Nanobody design against a bacterial CBS domain-containing protein

Target, a bacterial CBS domain-containing protein (possibly a single domain of it): MKTVTKKEEKVRDRMSSSVISVTSDDTLKTAMDLLARKKIRELPVIEKSRLVGIVTDRDLREIAPSYPLFRDSQEIHQHLKRLKVANAMTVDPLVIDPEAPLVSAAEILLRYQIGSLPVVENQRVVGIVSVSDILKAYIEQNRRGQKKA

Starting nanobody, numbered sequentially along the chain: DVQLVESGGGLVHPGGSLRLSCAASGRTISTYTMGWFRQAPGKDREFVAAIIWSGSYTYYADSVQGRFTISRDNDKNSVYLQMNSLKPEDTAVYYCAATLRRKRLTYSDNYDYWGRGTQVTVSS

Predicted complex (target, then binder):
């Protein structure tokens, strides 16, 4: 059996501590605009520094009527302005502790086919770790060479 | 299967209070998200409140926010709806519902088990 090297990273080593989020009372229009503007696929839903849910671009598409490219976009925008993040979000989302091994985050992201994972400590969101963060860690580890000693 | 039985409905004057109970049997509700819905005569059934299995998150329809409180007691396998400052427009049959789903909790189609309902009437 292979021994684990001492360079095994923790989630906190790679997570972003600058979290882009919404509240459950924000409109779906606000959430959609934020996802598009920031070019992200998921938003943690936070109330008083506590994680209450997660909303994704897929969730917004499932709530909004299927729309052809030439559909009246004003009607869709009005519908999304009437709905709140709470209407579309997944409650009690998967999370990870900042002290967890980074590989554990990678396994969760892969197993559940999700792009990012809120990092929670003491019931508060302290960061977000993404597939991009995992890939950056992998690339950096391989550029430094695998230490066989 | 989960069987749900609501109780606590009745006639009350505007401004009054009622507490609805929903007793579950057949299975524990400890892993279920529970919701309250209501249906007034001639209207569609509408969402009132939901509470996730852990009790850590609750959500309310705008029309009842600040007046109604949903709670759960997993030891008694029960869910409650405390209704304060009741208005005539709160008159409806109130239904308890249960689901294992974790999203779109305000949509009745996502609830798998339903009670038979209890009548709440708010009138002078």
């Amino acid at each position: 059996m292979k021994t684990v090297t001492k360079k095994e990273e923790k989630v906190r080593d790679r997570m972003s501590s600058s979290v882009i989020s919404v509240t459950s009372d924000d409109t779906l229009k606000t959430a959609m605009d934020l996802l598009a503007r920031k070019k992200i696929r998921e938003l943690p839903v936070i109330e008083k520094s506590r994680l209450v849910g997660i909303v994704t671009d897929r969730d917004l598409r499932e709530i909004a009527p299927s729309y052809p490219l030439f559909r009246d976009s004003q009607e869709i925008h009005q519908h999304l302005k009437r709905l709140k993040v709470a209407n579309a979000m997944t409650v009690d989302p998967l999370v990870i502790d900042p002290e967890a091994p980074l590989v554990s985050a990678a396994e969760i992201l892969l197993r559940y086919q999700i792009g990012s994972l809120p990092v929670v400590e003491n019931q508060r969101v302290v960061g977000i770790v993404s597939v991009s963060d995992i890939l950056k860690a992998y690339i950096e580890q391989n550029r430094r060479g695998q230490k066989k000693a | 299967d989960v069987q749900l039985v609501e109780s606590g409905g009745g006639l009350v004057h505007p401004g009054g209070s009622l507490r609805l109970s929903c007793a579950a049997s057949g299975r524990t509700i400890s892993t279920y998200t529970m919701g309250w819905f209501r249906q007034a005569p001639g209207k569609d059934r509408e969402f009132v409140a939901a509470i996730i299995w852990s009790g850590s998150y609750t959500y309310y329809a705008d029309s009842v926010q600040g007046r109604f409180t949903i709670s759960r007691d997993n030891d008694k396998n029960s869910v409650y709806l405390q209704m304060n400052s009741l208005k005539p427009e709160d008159t409806a049959v109130y239904y308890c519902a249960a689901t294992l789903r974790r999203k779109r909790l305000t949509y009745s189609d996502n609830y798998d088990y339903w009670g038979r309902g209890t009548q709440v009437t708010v009138s002078s």

All structures here are computed models of the target with the binder, and every binding outcome is a prediction rather than a measurement.

Round 1. Y57R is expected to reduce affinity. In the starting design, Y57 of CDR2 rests against target V52, M89 and V91, a hydrophobic patch formed by a strand and a loop. With arginine, the model finds no reliable binding position. A flexible, charged side chain is probably a poor substitute for a flat ring on this greasy surface. The starting design remains the parent sequence.

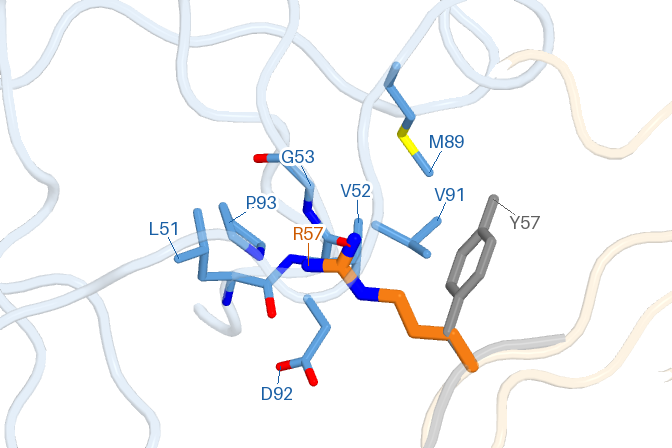
Y57R, superimposed on the parent pose near target V52, M89 and V91, with the old side chain in gray, the new one in orange and target residues in blue. Each close-up shows one of several predicted models, with close polar atoms joined by dashes; a bond that most other predictions lack is treated as absent in the text.

Round 2. L105K+T106N+Y107S gives a poorer predicted binder. In the parent's CDR3, L105 contacts target V91, T106 hydrogen bonds to target N87, and Y107 lies against target I63. The variant cannot be placed with confidence. Replacing two hydrophobic side chains with charged or polar ones plausibly costs nonpolar contact, although the three mutations cannot be judged separately.

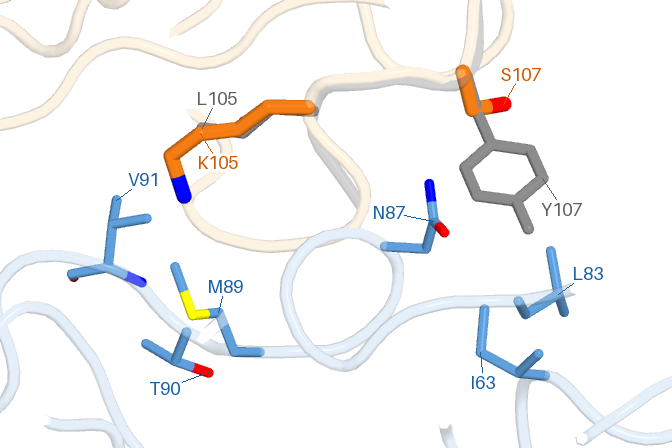
L105K and Y107S, overlaid on the parent pose, with target I63, N87 and V91.

Round 3. With R102F, predicted affinity decreases. R102 in CDR3 makes a main-chain hydrogen bond with the backbone of target V91 and also bonds to the backbone of target D92. The variant's binding mode is uncertain. Phenylalanine keeps the main-chain groups but has no side-chain donors, so it may be less able to hold CDR3 along this target loop.

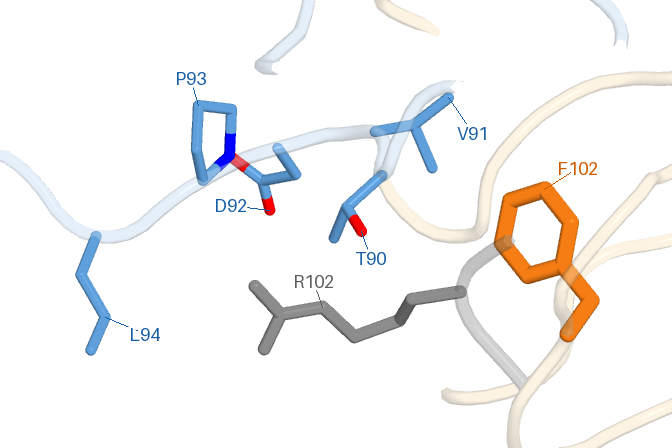
R102F, superimposed on the parent pose, beside target T90, V91 and D92.

Round 4. Y57F+R104G+T106L is expected to enhance affinity. F57 keeps the tyrosine's contacts with target V52, M89 and V91 and adds target S24. R104 lay against target I63, whereas G104 only grazes target N87 and M89. L106 trades the threonine's hydrogen bond to target N87 for packing against both A86 and N87.

Elsewhere, binder Y59 gains contact with target S24 and a hydrogen bond to target D25, though binder D62 also comes close to the like charge of D25. The broader packing may outweigh that repulsion, but no single mutation can take the credit. This variant becomes the parent sequence.

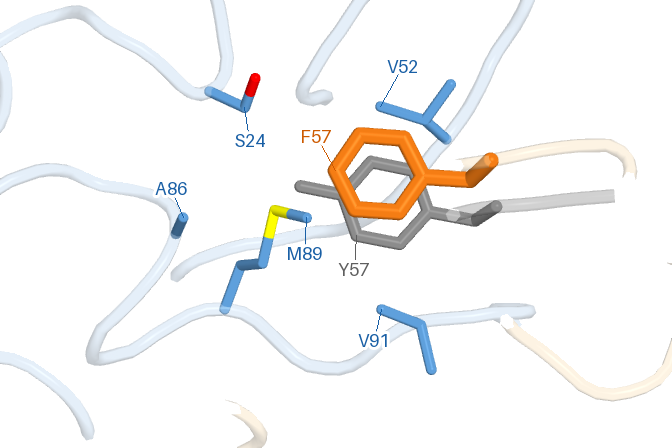
Y57F among target S24, V52, A86, M89 and V91.

Round 5. W53S+F57Y+L106T leaves predicted affinity about the same. W53 in CDR2 touches and hydrogen bonds to target D92, which the small serine hardly reaches. Y57 hydrogen bonds to target S24 and contacts E47, V52 and M89, but loses the phenylalanine's contact with V91. T106 recovers its hydrogen bond to target N87 in place of the leucine's packing.

Binder R102 also gains contact with target T90, while binder Y59 and Y107 lose their packing against target S24 and I63, respectively. The gains and losses appear to cancel, and the round 4 parent is kept.

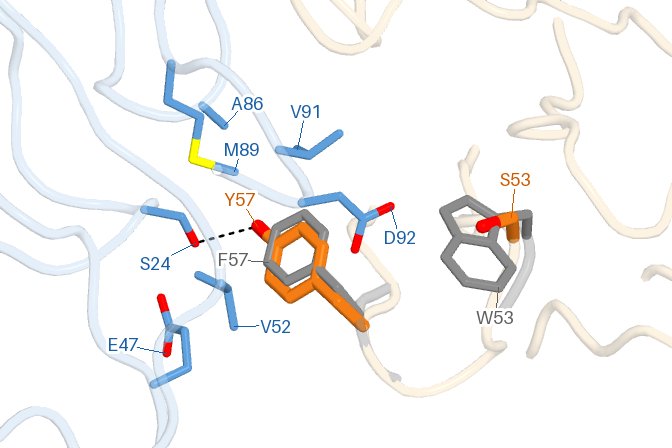
F57Y and W53S with target S24, E47, V52, M89 and D92.

Round 6. I52L+K103Y+Y107W is computed to be strongly unfavorable. In the parent, I52 touches target V91, Y107 touches target I63, and K103 forms salt bridges with target D59 and E62 on a helix. No dependable complex emerges for the variant. Removing the positive charge that faces this acidic pair is a likely cause, but the reshaped side chains at 52 and 107 could also contribute.

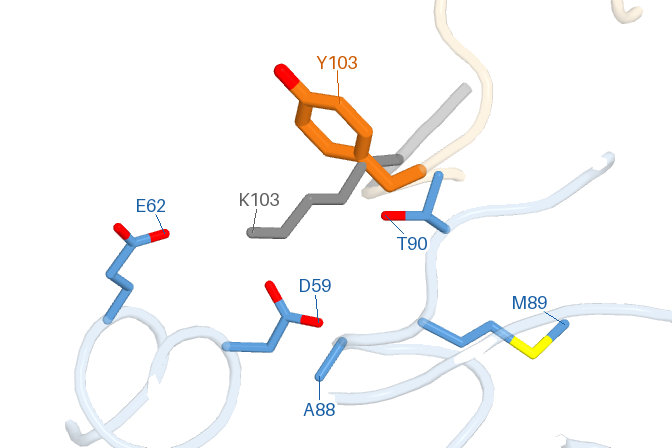
K103Y, overlaid on the parent pose, near target D59 and E62.

Round 7. R102A is expected to be a much weaker binder. In the current parent, R102 both lies against target V91 and pairs with its backbone, and the alanine variant has no well-defined pose. Alanine could in principle make the same main-chain hydrogen bond, so the result suggests that the arginine side chain itself matters. Neither a small nor an aromatic nonpolar residue has replaced it successfully.

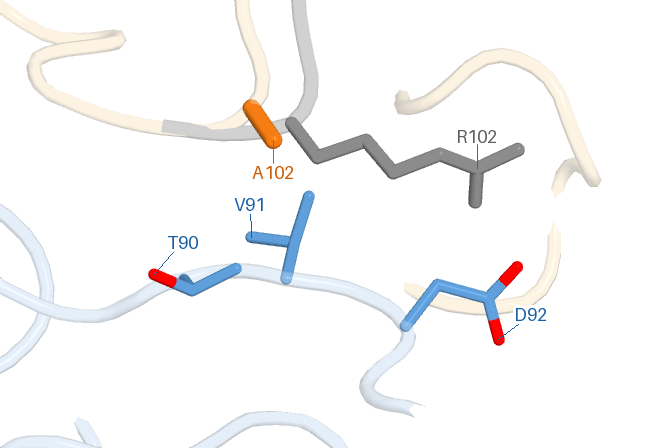
R102A next to target T90, V91 and D92.

Round 8. Predicted affinity decreases sharply with G104P. G104 makes only glancing contact with target N87 and M89, yet proline leaves the model unable to settle on a complex. Proline restricts the backbone and removes its amide hydrogen, which could distort CDR3 between the interacting residues K103 and L105. The starting design accommodates arginine here, so rigidity is a likelier explanation than size.

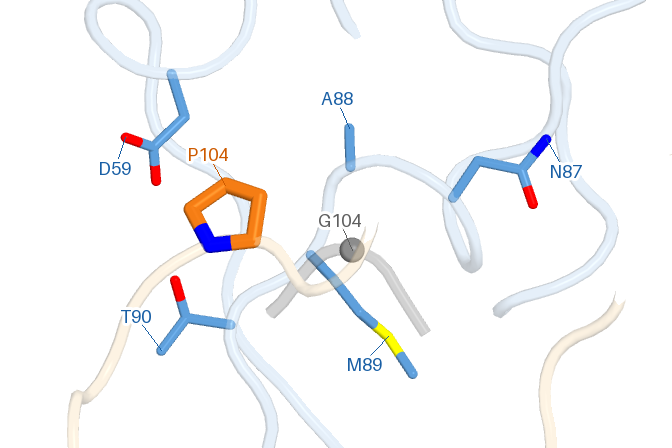
G104P near target N87, A88 and M89.

Round 9. L106Y yields a far poorer predicted binder. L106 sits against target A86 and N87, in a short helical stretch, and with tyrosine the nanobody's placement becomes unreliable. The site accommodates threonine and leucine, so the longer, rigid ring may be too bulky. Its hydroxyl could also be poorly positioned.

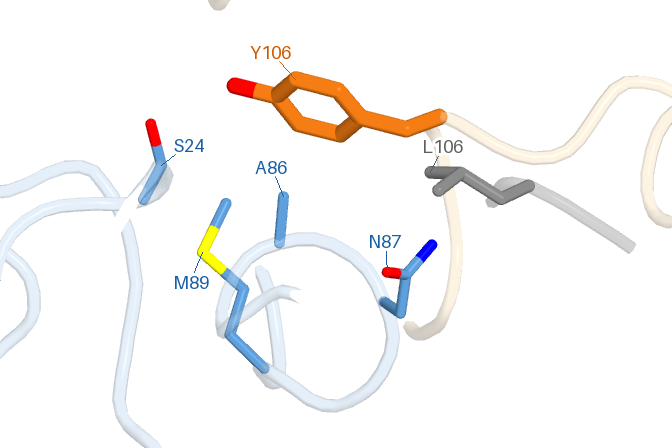
L106Y with target S24, A86, N87 and M89.

Round 10. L106F is expected to reduce affinity greatly. The leucine that contacts target A86 and N87 is again replaced by a ring, and again no trustworthy pose results. Because phenylalanine lacks the tyrosine hydroxyl, aromatic size or shape is the more likely problem in both rounds. The parent keeps L106.

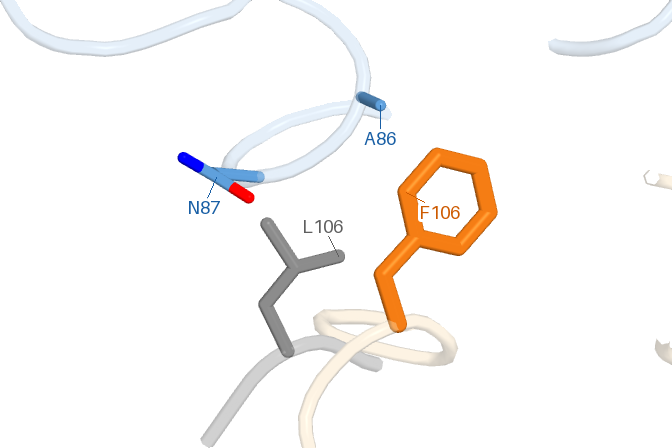
L106F beside target A86 and N87.

Round 11. R101N is computed to be unfavorable. R101 in CDR3 has no consistent contact with the target, but the asparagine variant cannot be positioned confidently. The contacts do not explain this result. An indirect effect on loop shape or overall charge is possible.

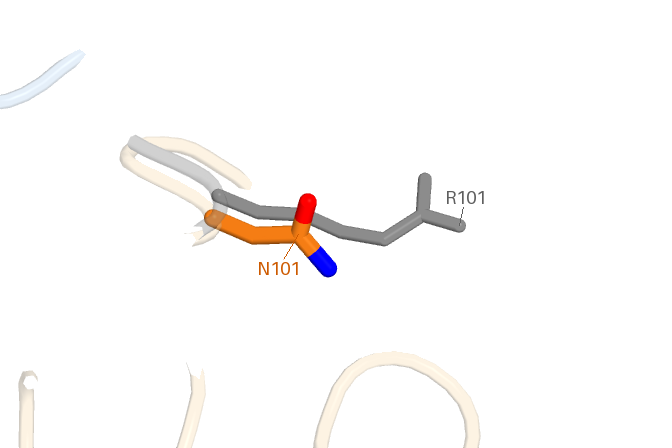
R101N, with no target residue near enough to be drawn.

Round 12. With T33N, predicted affinity increases. T33 in CDR1 makes no persistent contact with the target, and N33 only brushes target V91. So slight a contact hardly accounts for the gain. Asparagine may instead help arrange the neighboring binding loops, though this is speculation. The mutation joins those from round 4 in the new parent sequence.

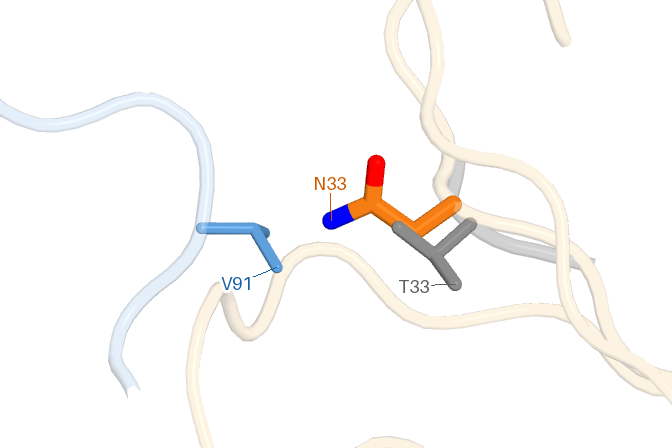
T33N near target V91.

Round 13. F57Y+Y59F+R102Q is expected to be a much weaker binder. In the parent, F57 covers target S24, V52, M89 and V91, while Y59 touches target S24 and A86 and hydrogen bonds to D25. R102 lies along target T90 and V91 and bonds to the backbones of V91 and D92.

The variant has no convincing binding mode. Y59F removes the hydroxyl available to target D25, and R102Q shortens and neutralizes a side chain that has already proved sensitive. These seem likelier causes than tyrosine at 57, which is tolerated in the starting design and in round 5, but the effects are not isolated.

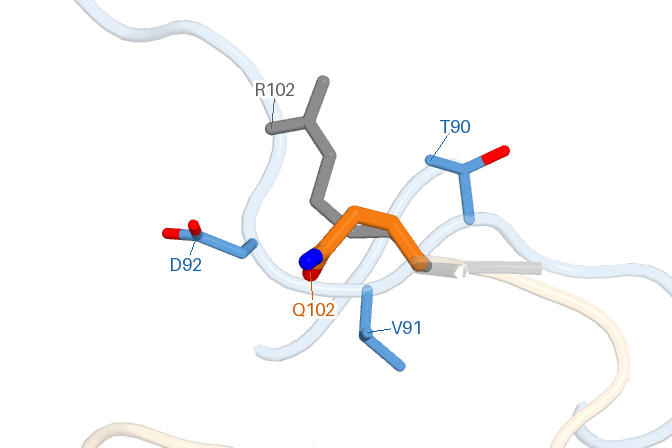
R102Q, superimposed on the parent pose, with target T90, V91 and D92.

Round 14. I52T+Y59D+L105F is computed to be highly unfavorable. Binder I52 and L105 both contact target V91, and binder Y59 spans target S24, D25 and A86. The model cannot place the variant reliably. Aspartate at 59 would remove the ring and put a negative charge near target D25, while threonine and phenylalanine would alter the hydrophobic fit around target V91. Any of these could contribute.

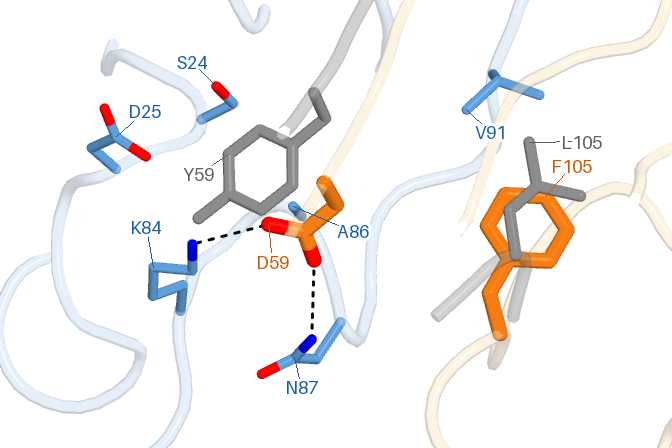
Y59D and L105F near target S24, D25, A86 and V91.

Round 15. F57W is expected to enhance affinity. W57 retains the phenylalanine's contacts with target S24, V52, M89 and V91, extends to A86, and adds a hydrogen bond to S24. The larger indole appears to suit a hydrophobic patch with a polar edge, combining a broad ring surface with an NH donor. This is consistent with the tolerance of other aromatics here and the decline with arginine. W57 is carried into the parent sequence.

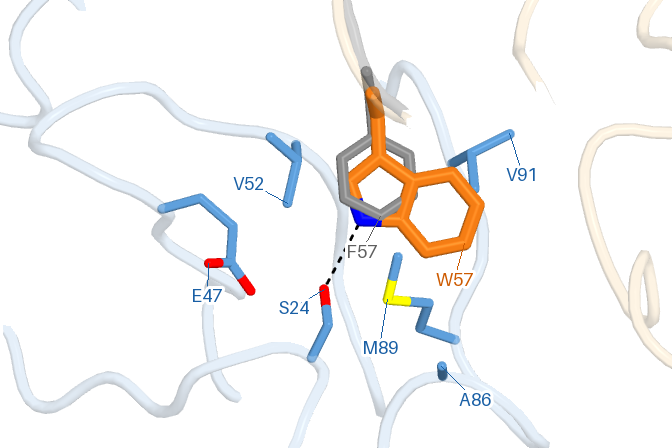
F57W among target S24, V52, A86, M89 and V91.

Round 16. S56T leaves predicted affinity essentially unchanged. Neither serine nor threonine at this CDR2 position holds a steady contact with the target, so the added methyl group presumably has little to act on. The parent retains S56.

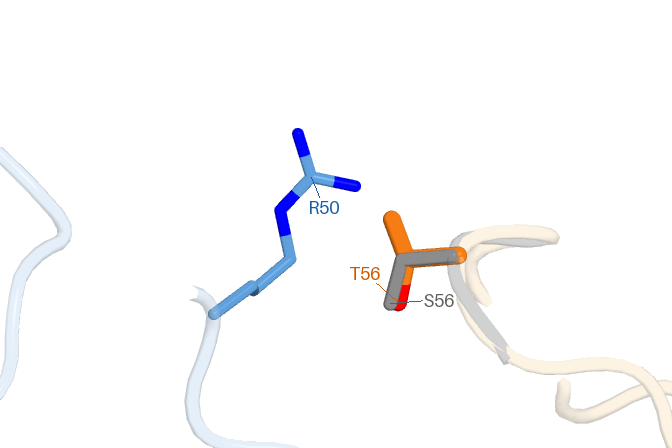
S56T in the vicinity of target R50.

Round 17. L100T is computed to be roughly neutral. This CDR3 position makes no lasting target contact with either side chain. Unlike neighboring R101, it accepts the smaller polar residue tested, and the parent sequence stays as it is.

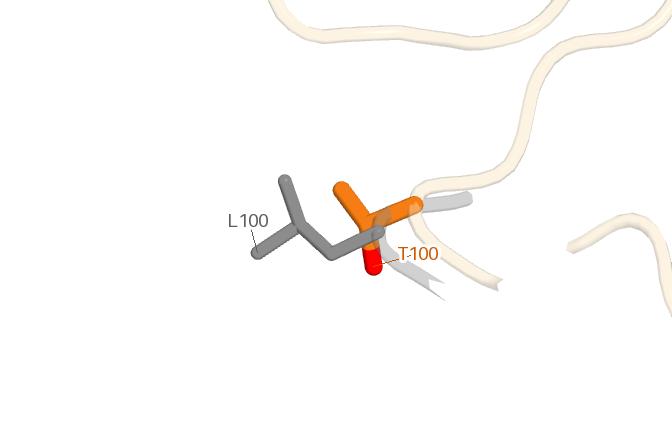
L100T, with no target residue within drawing range.

The best design is the round 15 variant, which differs from the start by T33N+Y57W+R104G+T106L. It is a far better predicted binder than the starting nanobody, although its modeled interface is only moderately confident.

Final sequence: DVQLVESGGGLVHPGGSLRLSCAASGRTISTYNMGWFRQAPGKDREFVAAIIWSGSWTYYADSVQGRFTISRDNDKNSVYLQMNSLKPEDTAVYYCAATLRRKGLLYSDNYDYWGRGTQVTVSS

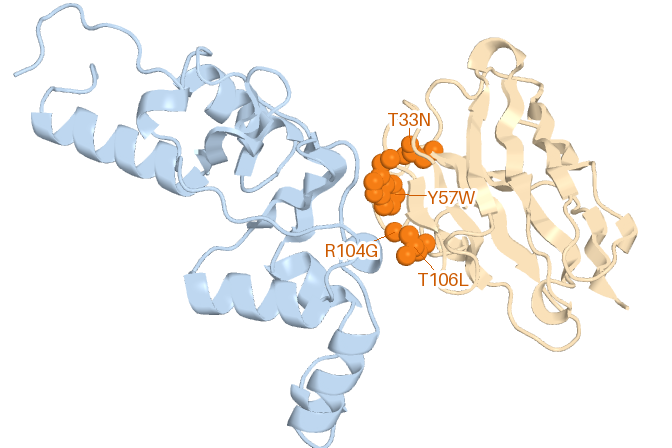
The whole final complex, with the target in pale blue, the binder in pale orange and the side chains that differ from the start as orange spheres.

The predictions favor a binder that covers the target's hydrophobic V52, M89 and V91 patch and makes polar contacts around it. Position 57 prefers an aromatic residue, with tryptophan the best tested, and the aliphatic I52 and L105 also meet target V91. Binder R102 holds the target's T90 to D92 loop through packing and hydrogen bonds to its backbone. Against target A86 and N87, position 106 suits a medium-sized, nonaromatic side chain such as leucine, with threonine also tolerated.

Around this core, the final model pairs binder K103 with target D59 and E62, and binder D62 with target K84. Binder Y59 hydrogen bonds to target D25, W53 to target D92, and Y107 now to target N87. None of these binder residues is tested alone, so their individual importance is less certain, and W53 can be lost in one combination with little predicted change. Asparagine at 33 is favored for reasons the contacts leave unclear, and glycine at 104 is part of a favorable combination.

The predictions argue against arginine at 57, proline at 104, aromatic rings at 106, and replacing R102 or even the noncontacting R101. Combinations that remove the charge of K103, the hydroxyl of Y59 or the hydrophobic side chains at 105 and 107 are also expected to weaken binding.